The target was the flagellar protein FlgN from unclassified candidate division KSB1.

Target sequence: MTKVINMRNSIGRLVDTLNSYHRDLNILLNISNEQNLLLHQKTIDRLYKSKLEKEKMLHKLQHESQKIQKFYQTWIEIDSKISPEQRLQIWRLLDSILQLTHSVLTIEQENQRLIESTKDELLSQIQQFYFAKN

Starting minibinder: MRMSLRELLYRVYVALDALLYFTGRGAYFLDPLPGDEPPPPSSRRLRRRFRRYLRFFRRFRRRR

Modelled complex:
Amino acid sequence: MTKVINMRNSIGRLVDTLNSYHRDLNILLNISNEQNLLLHQKTIDRLYKSKLEKEKMLHKLQHESQKIQKFYQTWIEIDSKISPEQRLQIWRLLDSILQLTHSVLTIEQENQRLIESTKDELLSQIQQFYFAKN
Amino acid sequence: MRMSLRELLYRVYVALDALLYFTGRGAYFLDPLPGDEPPPPSSRRLRRRFRRYLRFFRRFRRRR
């Protein structure tokens, strides 16, 4: 039991952090894709709920990013202890994270263009919704 | 063209920092107050980091 726990030292914590970030990036990608669909459909009320979910994920990712920064700052200590097998594992995980980041940024860029191109129409619909409720 | 694991980790950190800044300030947070919420300002510096990241990512995927 103790050996298994000790194998989760600094390298194990790095892998755990990268796996958590990979998982959270996939959730963010799903949110961004949902927002893309809602923007094409102009379904404004559901955009608000999706925005709140996104903000929660961004806070998680920010916290995880701070851990990654600390691993980078201590890289010299970590690098000497990484086996060739662990190096390949970490390389694959980092590459996958970069691919997910690219996908999120690409969808986010399109979502922002859609919002900018229809901003006045969306704002008009929101204002009508507010006043119609009363 | 492969980069060292340290360079890849650095690129991941820079990409994640840019993602958090870009997405957190995104223009599609659509709970505006009527007539008074400006679109979130786009940082020219962040847009340049984002474009640079995308060019690097495309080169990385296409070159070995």
């Amino acid at each position: 039991m103790t050996k298994v726990i000790n194998m989760r030292n600094s390298i194990g914590r790095l892998v755990d952090t990268l796996n958590s970030y990979h998982r959270d990036l996939n959730i963010l990608l799903n949110i961004s894709n949902e927002q893309n669909l809602l923007l094409h459909q102009k379904t404004i009320d559901r955009l608000y709920k999706s925005k709140l979910e996104k903000e929660k994920m961004l806070h998680k990712l920010q916290h995880e990013s701070q851990k990654i920064q600390k691993f980078y700052q201590t890289w010299i200590e970590i690098d000497s202890k990484i086996s060739p097998e662990q190096r390949l594992q970490i390389w694959r995980l980092l590459d996958s994270i970069l691919q997910l980041t690219h996908s999120v940024l690409t969808i986010e860029q399109e979502n922002q263009r859609l919002i900018e191109s229809t901003k006045d129409e969306l704002l008009s619909q929101i204002q009508q919704f507010y006043f119609a409720k009363n | 063209m492969r980069m060292s694991l340290r360079e890849l980790l650095y690129r991941v950190y820079v990409a994640l920092d840019a993602l958090l800044y870009f997405t957190g300030r995104g223009a599609y947070f659509l709970d505006p107050l009527p007539g008074d919420e400006p679109p979130p300002p786009s940082s020219r510096r962040l847009r340049r980091r984002f474009r640079r990241y995308l060019r690097f990512f495309r080169r990385f995927r296409r070159r070995r």

All structures here were modelled, and every effect on binding is a prediction drawn from them, not a measurement.

## Mutant 1: Y13F + Y28A

In the binder's first helix, Tyr13 hydrogen-bonded to and packed against target Gln69, while Tyr28 had no steady partner. The mutant was a poorer predicted binder. It could not be placed reliably on the target, so the lost hydroxyl and the lost ring could not be assessed separately.

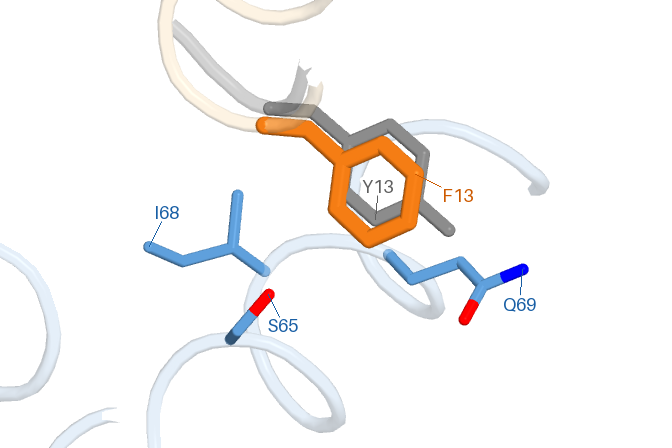
Y13F beside target Ser65, Ile68 and Gln69, with the old side chain gray, the new one orange and target residues blue. These views use one predicted model apiece and draw its polar contacts as dashes; only those that persist from model to model count as bonds in the text.

## Mutant 2: Y28W + F57L

Tyr28 was again changed, along with second-helix Phe57, which lay against target Leu98 and His102. Predicted affinity decreased. No dependable binding mode emerged; leucine may have covered that patch less well than a flat ring.

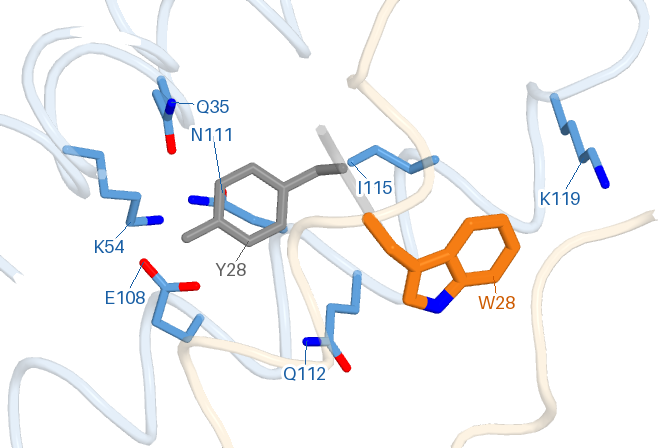
Y28W, overlaid on the parent's pose, near target Lys54, Glu108 and Gln112.

## Mutant 3: L5R + F29W

Binder Leu5 nestled among target Trp75, Arg87, Ile90 and Trp91, whereas Phe29 made no lasting contact. The pair was computed to be unfavorable. Its placement was uncertain, but a positive charge would plausibly suit this largely hydrophobic site poorly, especially beside Arg87.

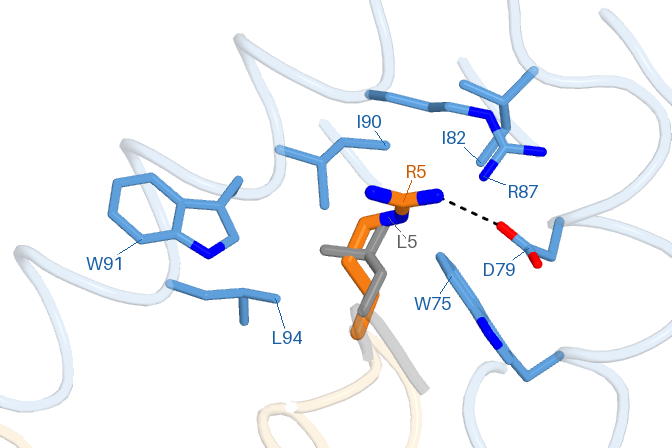
L5R among target Trp75, Arg87, Ile90 and Trp91.

## Mutant 4: L9I + F50W

Binder Leu9 rested on target Tyr72, Trp75 and Leu94, and Phe50 grazed target Leu105 and Gln109. The modelled interface deteriorated. With no trustworthy complex to inspect, isoleucine's branching near the backbone and tryptophan's bulk both remained possible causes.

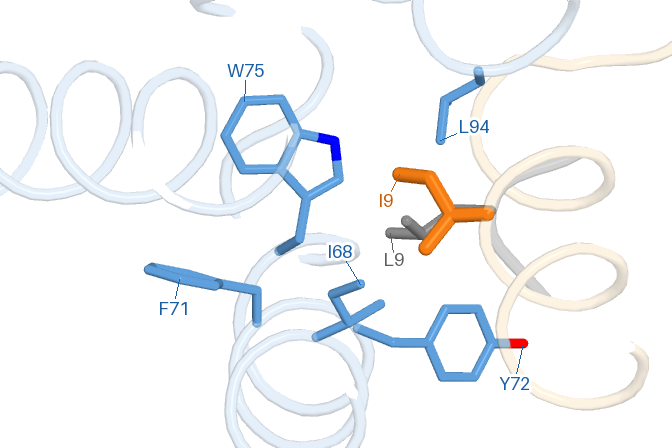
L9I beside target Tyr72, Trp75 and Leu94.

## Mutant 5: L30K + L54P

Binder Leu30 touched target Leu47 and Ile115, and second-helix Leu54 brushed target Gln109. Predicted affinity was essentially unchanged, and the parent was kept. The binder shifted, and neither new residue held a contact, suggesting that both leucines' contacts were dispensable.

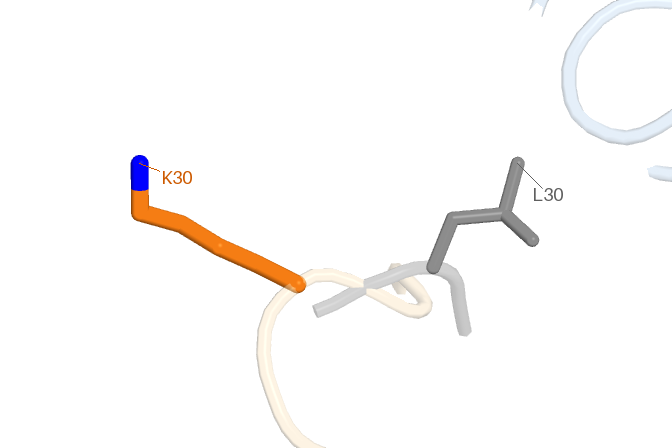
L30K, with the parent overlaid on the new pose and no target residue near enough to draw.

## Mutant 6: L20N + F57H

Binder Leu20 packed against target Leu61 and Gln62, and Phe57 against target Leu98 and His102. The result was a poorer predicted binder. It lacked a reliable pose, perhaps because both mutations put polar groups against target leucines.

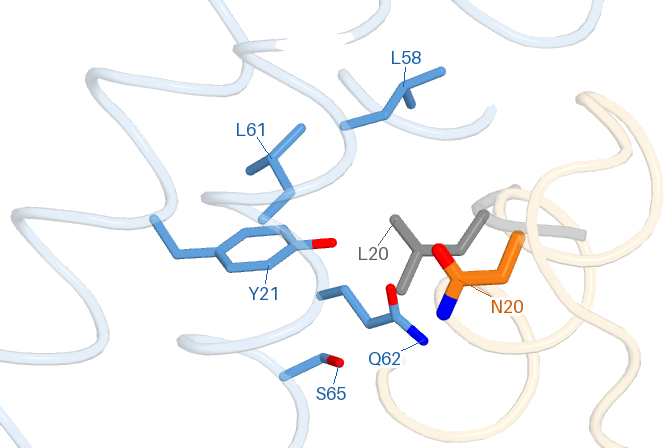
L20N near target Leu58, Leu61 and Gln62.

## Mutant 7: R2P + L20M

Arg2, in the binder's opening loop, had no steady partner; Leu20 lay on target Leu61 and Gln62. Predicted affinity fell. The binding mode was again unresolved. Methionine is hydrophobic, so leucine's shape may have mattered too, although the proline could equally have been responsible.

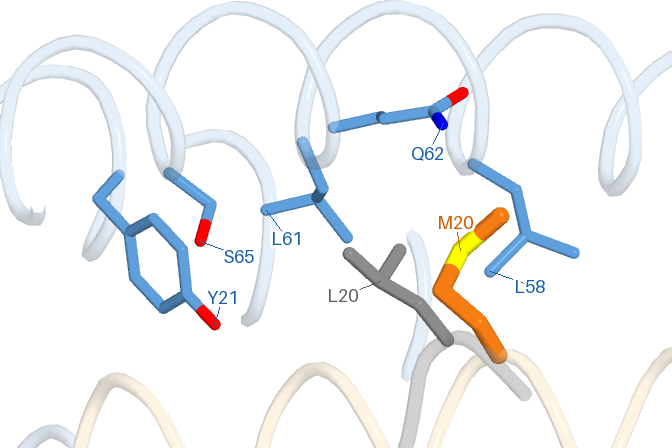
L20M near target Leu58, Leu61 and Gln62.

## Mutant 8: R6S + F57L

Binder Arg6 hydrogen-bonded to target Tyr72 and lay along its ring and that of Trp75, while Phe57 covered target Leu98 and His102. These mutations were computed to be unfavorable. No convincing pose was found; shortening both side chains probably sacrificed packing from both helices.

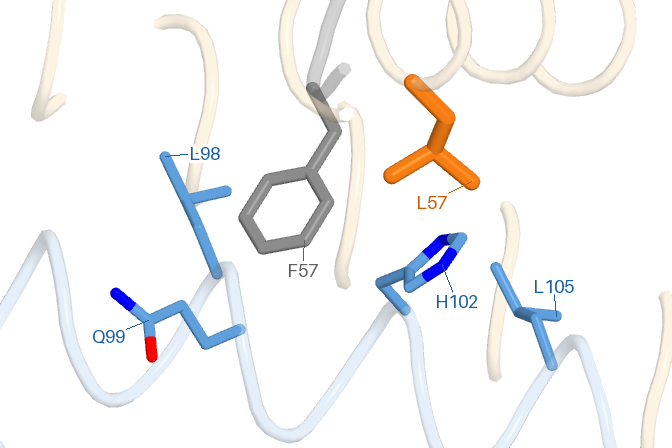
F57L beside target Leu98, Gln99 and His102.

## Mutant 9: M3P + R11Y

Met3, in the opening loop, leaned on target Trp91, and first-helix Arg11 just reached target Leu98. The modelled interface improved, and this mutant became the parent.

The Pro3 backbone hydrogen-bonded to Trp91, while Tyr11 still only skimmed Leu98. Elsewhere, binder Val12 gained target Ile97, and binder Arg64 formed a salt bridge with target Asp95. Proline's rigidity may have steadied the loop, though removing a charge beside Leu98 could also have helped.

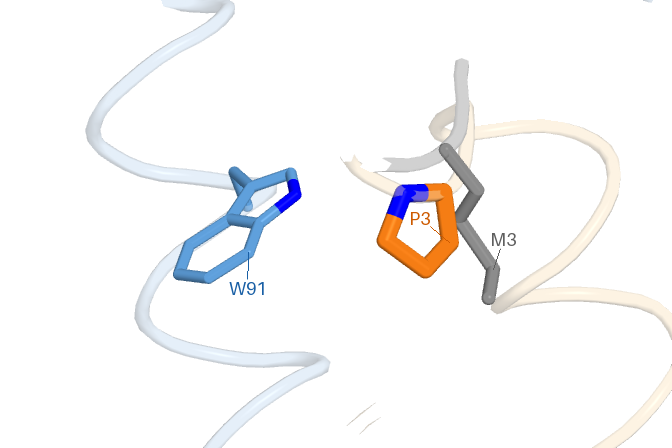
M3P beside target Trp91.

## Mutant 10: Y13F + F29L

In this parent, Tyr13 packed on target Gln69 without a hydrogen bond, and Phe29 had no steady partner. The mutant was a better predicted binder, and both mutations were carried forward.

Phe13 spread across target Ile68, Gln69 and Tyr72, and Leu29 reached target Ile115 and Glu116. Binder Thr23, Arg25 and Leu30 also gained contacts. Better nonpolar packing was a likely explanation. Y13F had fared differently in mutant 1, so its partner mutation or the background evidently mattered.

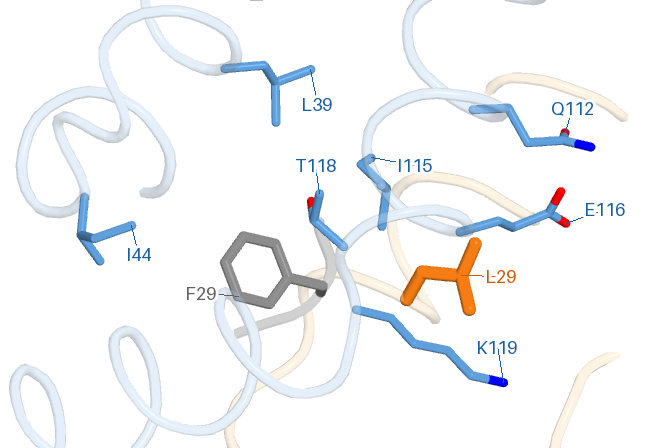
F29L near target Ile115, Glu116 and Lys119.

## Mutant 11: F22V + A27S

In the first helix, Phe22 contacted target Leu105 and Gln109, and Ala27 touched target Lys51. Predicted affinity increased, making this the new parent.

Val22 kept those partners and added target Glu108, while Ser27 grazed target Gln112. Binder Leu16 gained target Gln62, Ala18 gained target Leu105, and Tyr53 hydrogen-bonded to the target Leu98 backbone, although Val12 and Arg25 lost contacts. The smaller valine may have let the helix settle closer, but its effect was not isolated.

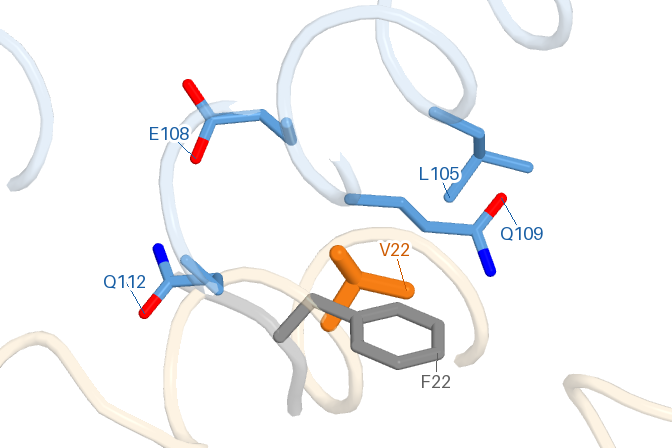
F22V beside target Leu105, Glu108 and Gln109.

## Mutant 12: L30R + P34D

Binder Leu30 now only brushed target Tyr48, and loop residue Pro34 had no steady partner. The combination was computed to be unfavorable. Neither new residue engaged the target. Packing was rearranged elsewhere and the binder's Tyr53 hydrogen bond disappeared, but the contacts offered no direct explanation.

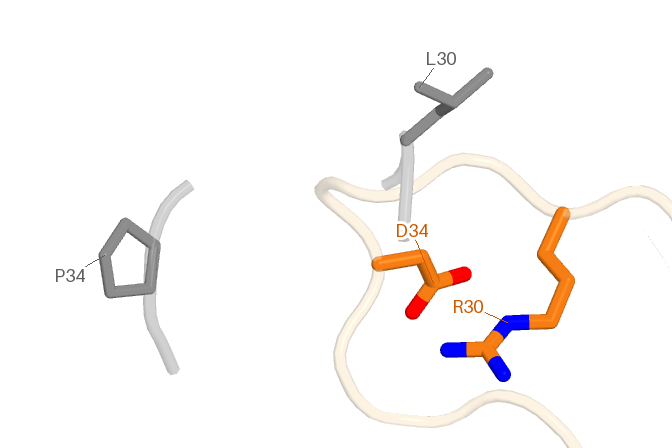
L30R and P34D, with the parent overlaid on the new pose and no target residue near enough to draw.

## Mutant 13: F56W + F57K

On the second helix, Phe56 packed against target Leu98, and Phe57 against target Gln99 and His102. The modelled interface deteriorated sharply. Both positions lost their contacts, the binder moved, and its Leu8, Leu16 and Val22 each lost a partner. The phenylalanines probably helped brace the whole binder.

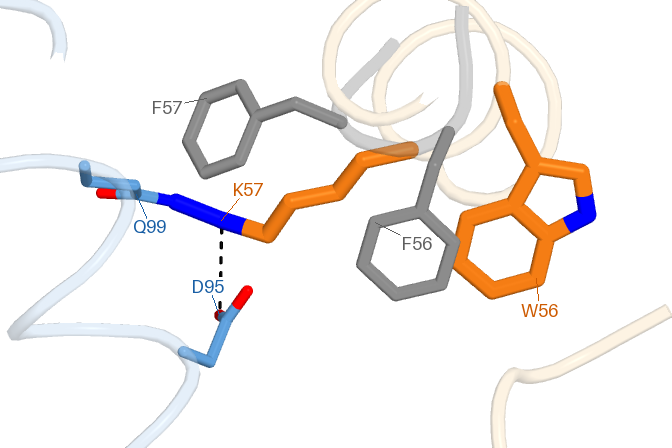
F56W and F57K near target Asp95 and Gln99, with the parent overlaid on the new pose.

## Mutant 14: F13Q + L19M

Binder Phe13 lay across target Ile68, Gln69 and Tyr72, and Leu19 across target Thr101, Val104 and Leu105. Predicted affinity stayed about level, so the parent remained. Gln13 retained only Gln69, whereas Met19 kept leucine's partners and added target Leu25. Loss and gain may have cancelled, or both positions may simply have been tolerant.

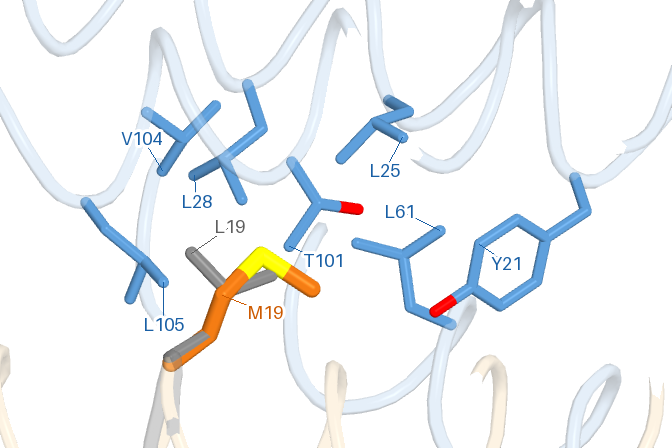
L19M among target Leu25, Thr101, Val104 and Leu105.

## Mutant 15: L9F + L30R

Binder Leu9 sat against target Trp75 and Leu94, and Leu30 lightly touched target Tyr48. This was a much poorer predicted binder.

Phe9 reached further, adding target Leu14, Ile68, Tyr72 and Ile90, yet binder Leu8, Tyr10 and Leu19 lost contacts. Arg30 lay near the like-charged target Lys51. The ring may have crowded its site, with repulsion adding to the cost; a wider reach did not guarantee a better fit.

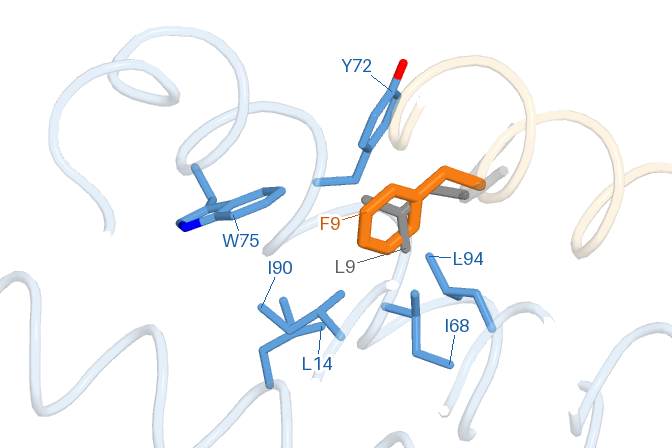
L9F among target Ile68, Tyr72, Trp75 and Leu94.

## Mutant 16: A15L + V22A

Binder Ala15 faced target Thr101, and Val22 packed on target Leu105, Glu108 and Gln109. Predicted affinity dropped steeply.

Leu15 added target Leu98, but Ala22 only grazed target Leu105 and Gln112. The binder shifted, losing its Tyr53 hydrogen bond and contacts from Leu16 and Leu19. Adding bulk at one point while removing it at another may have tilted the helix.

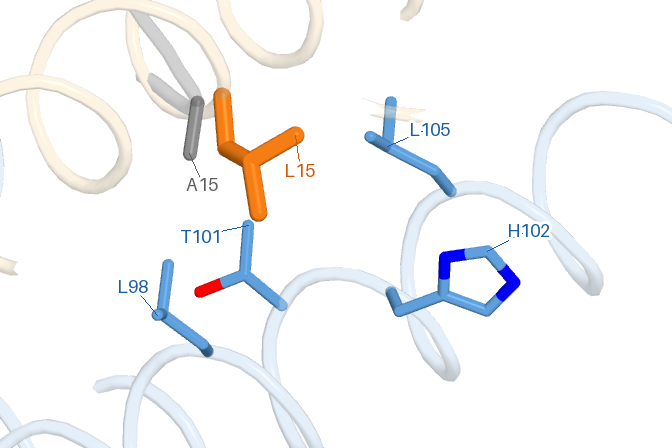
A15L beside target Leu98, Thr101 and His102.

## Mutant 17: A15H + L30F

Binder Ala15 lay against target Thr101, and Leu30 at the edge of target Tyr48. The mutations were computed to be strongly unfavorable. No reliable pose remained. Together with mutant 16, this suggested little room at position 15, though neither mutant tested that alone.

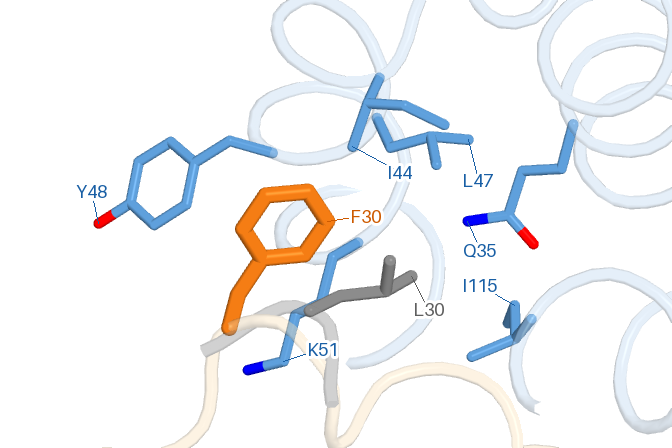
L30F near target Leu47, Tyr48 and Lys51.

## Mutant 18: P3D + L8Y

The binder's Pro3 backbone hydrogen-bonded to target Trp91, and Leu8 packed on target Trp91, Leu94 and Leu98. The modelled interface deteriorated greatly.

Asp3 made no steady contact, and Tyr8 lost Leu98. Binder Arg2 and Phe60 also left Trp91, and Tyr53 no longer packed on Leu98. A looser loop and an oversized ring may together have disrupted this hydrophobic cluster.

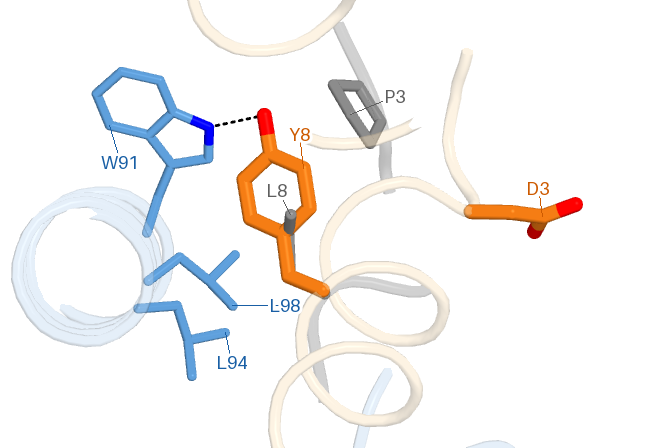
P3D and L8Y near target Trp91, Leu94 and Leu98.

## What the target wants from a binder

Mutant 11 was the best design, carrying M3P + R11Y + Y13F + F22V + A27S + F29L. It had a confidently modelled interface and was a far better predicted binder than the starting design.

Final sequence: MRPSLRELLYYVFVALDALLYVTGRGSYLLDPLPGDEPPPPSSRRLRRRFRRYLRFFRRFRRRR

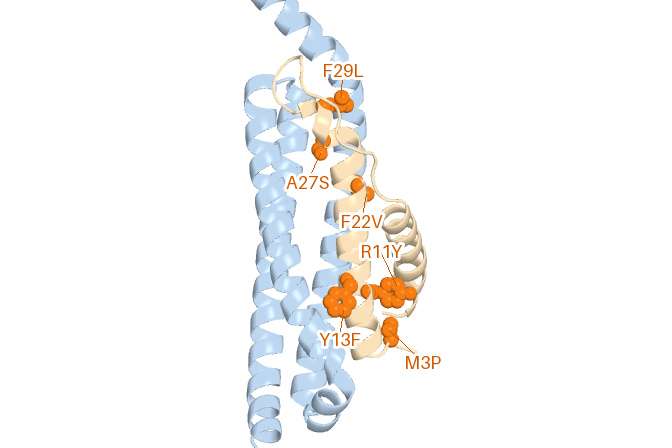
The final complex, with the target pale blue, the binder pale orange and the side chains that differ from the start as orange spheres.

Because mutations came in pairs, individual preferences remained inferences. The predictions favored a first helix with leucines at 5, 8 and 9 against target Trp75, Trp91, Leu94 and Leu98, with Pro3 ahead of them and long Arg6 along the target's aromatic rings. Further along, they favored small Ala15 against target Thr101, leucines at 16 and 20 by target Leu58, Leu61 and Gln62, and mid-sized Val22 against target Leu105. Position 19 accepted leucine or methionine, and phenylalanine at 13 packed broadly without appearing essential.

On the second helix, the predictions favored aromatic Tyr53, Phe56, Phe57 and Phe60 over the target surface from Trp91 to Leu105, supported by the Tyr53 hydrogen bond and the salt bridge from Arg64 to target Asp95.

They disfavored mutants with charged or polar replacements at 5, 20 or 57, larger side chains at 8, 9 or 15, or arginine at 30 near target Lys51. Overall, they favored hydrophobic side chains sized to their sites over added bulk.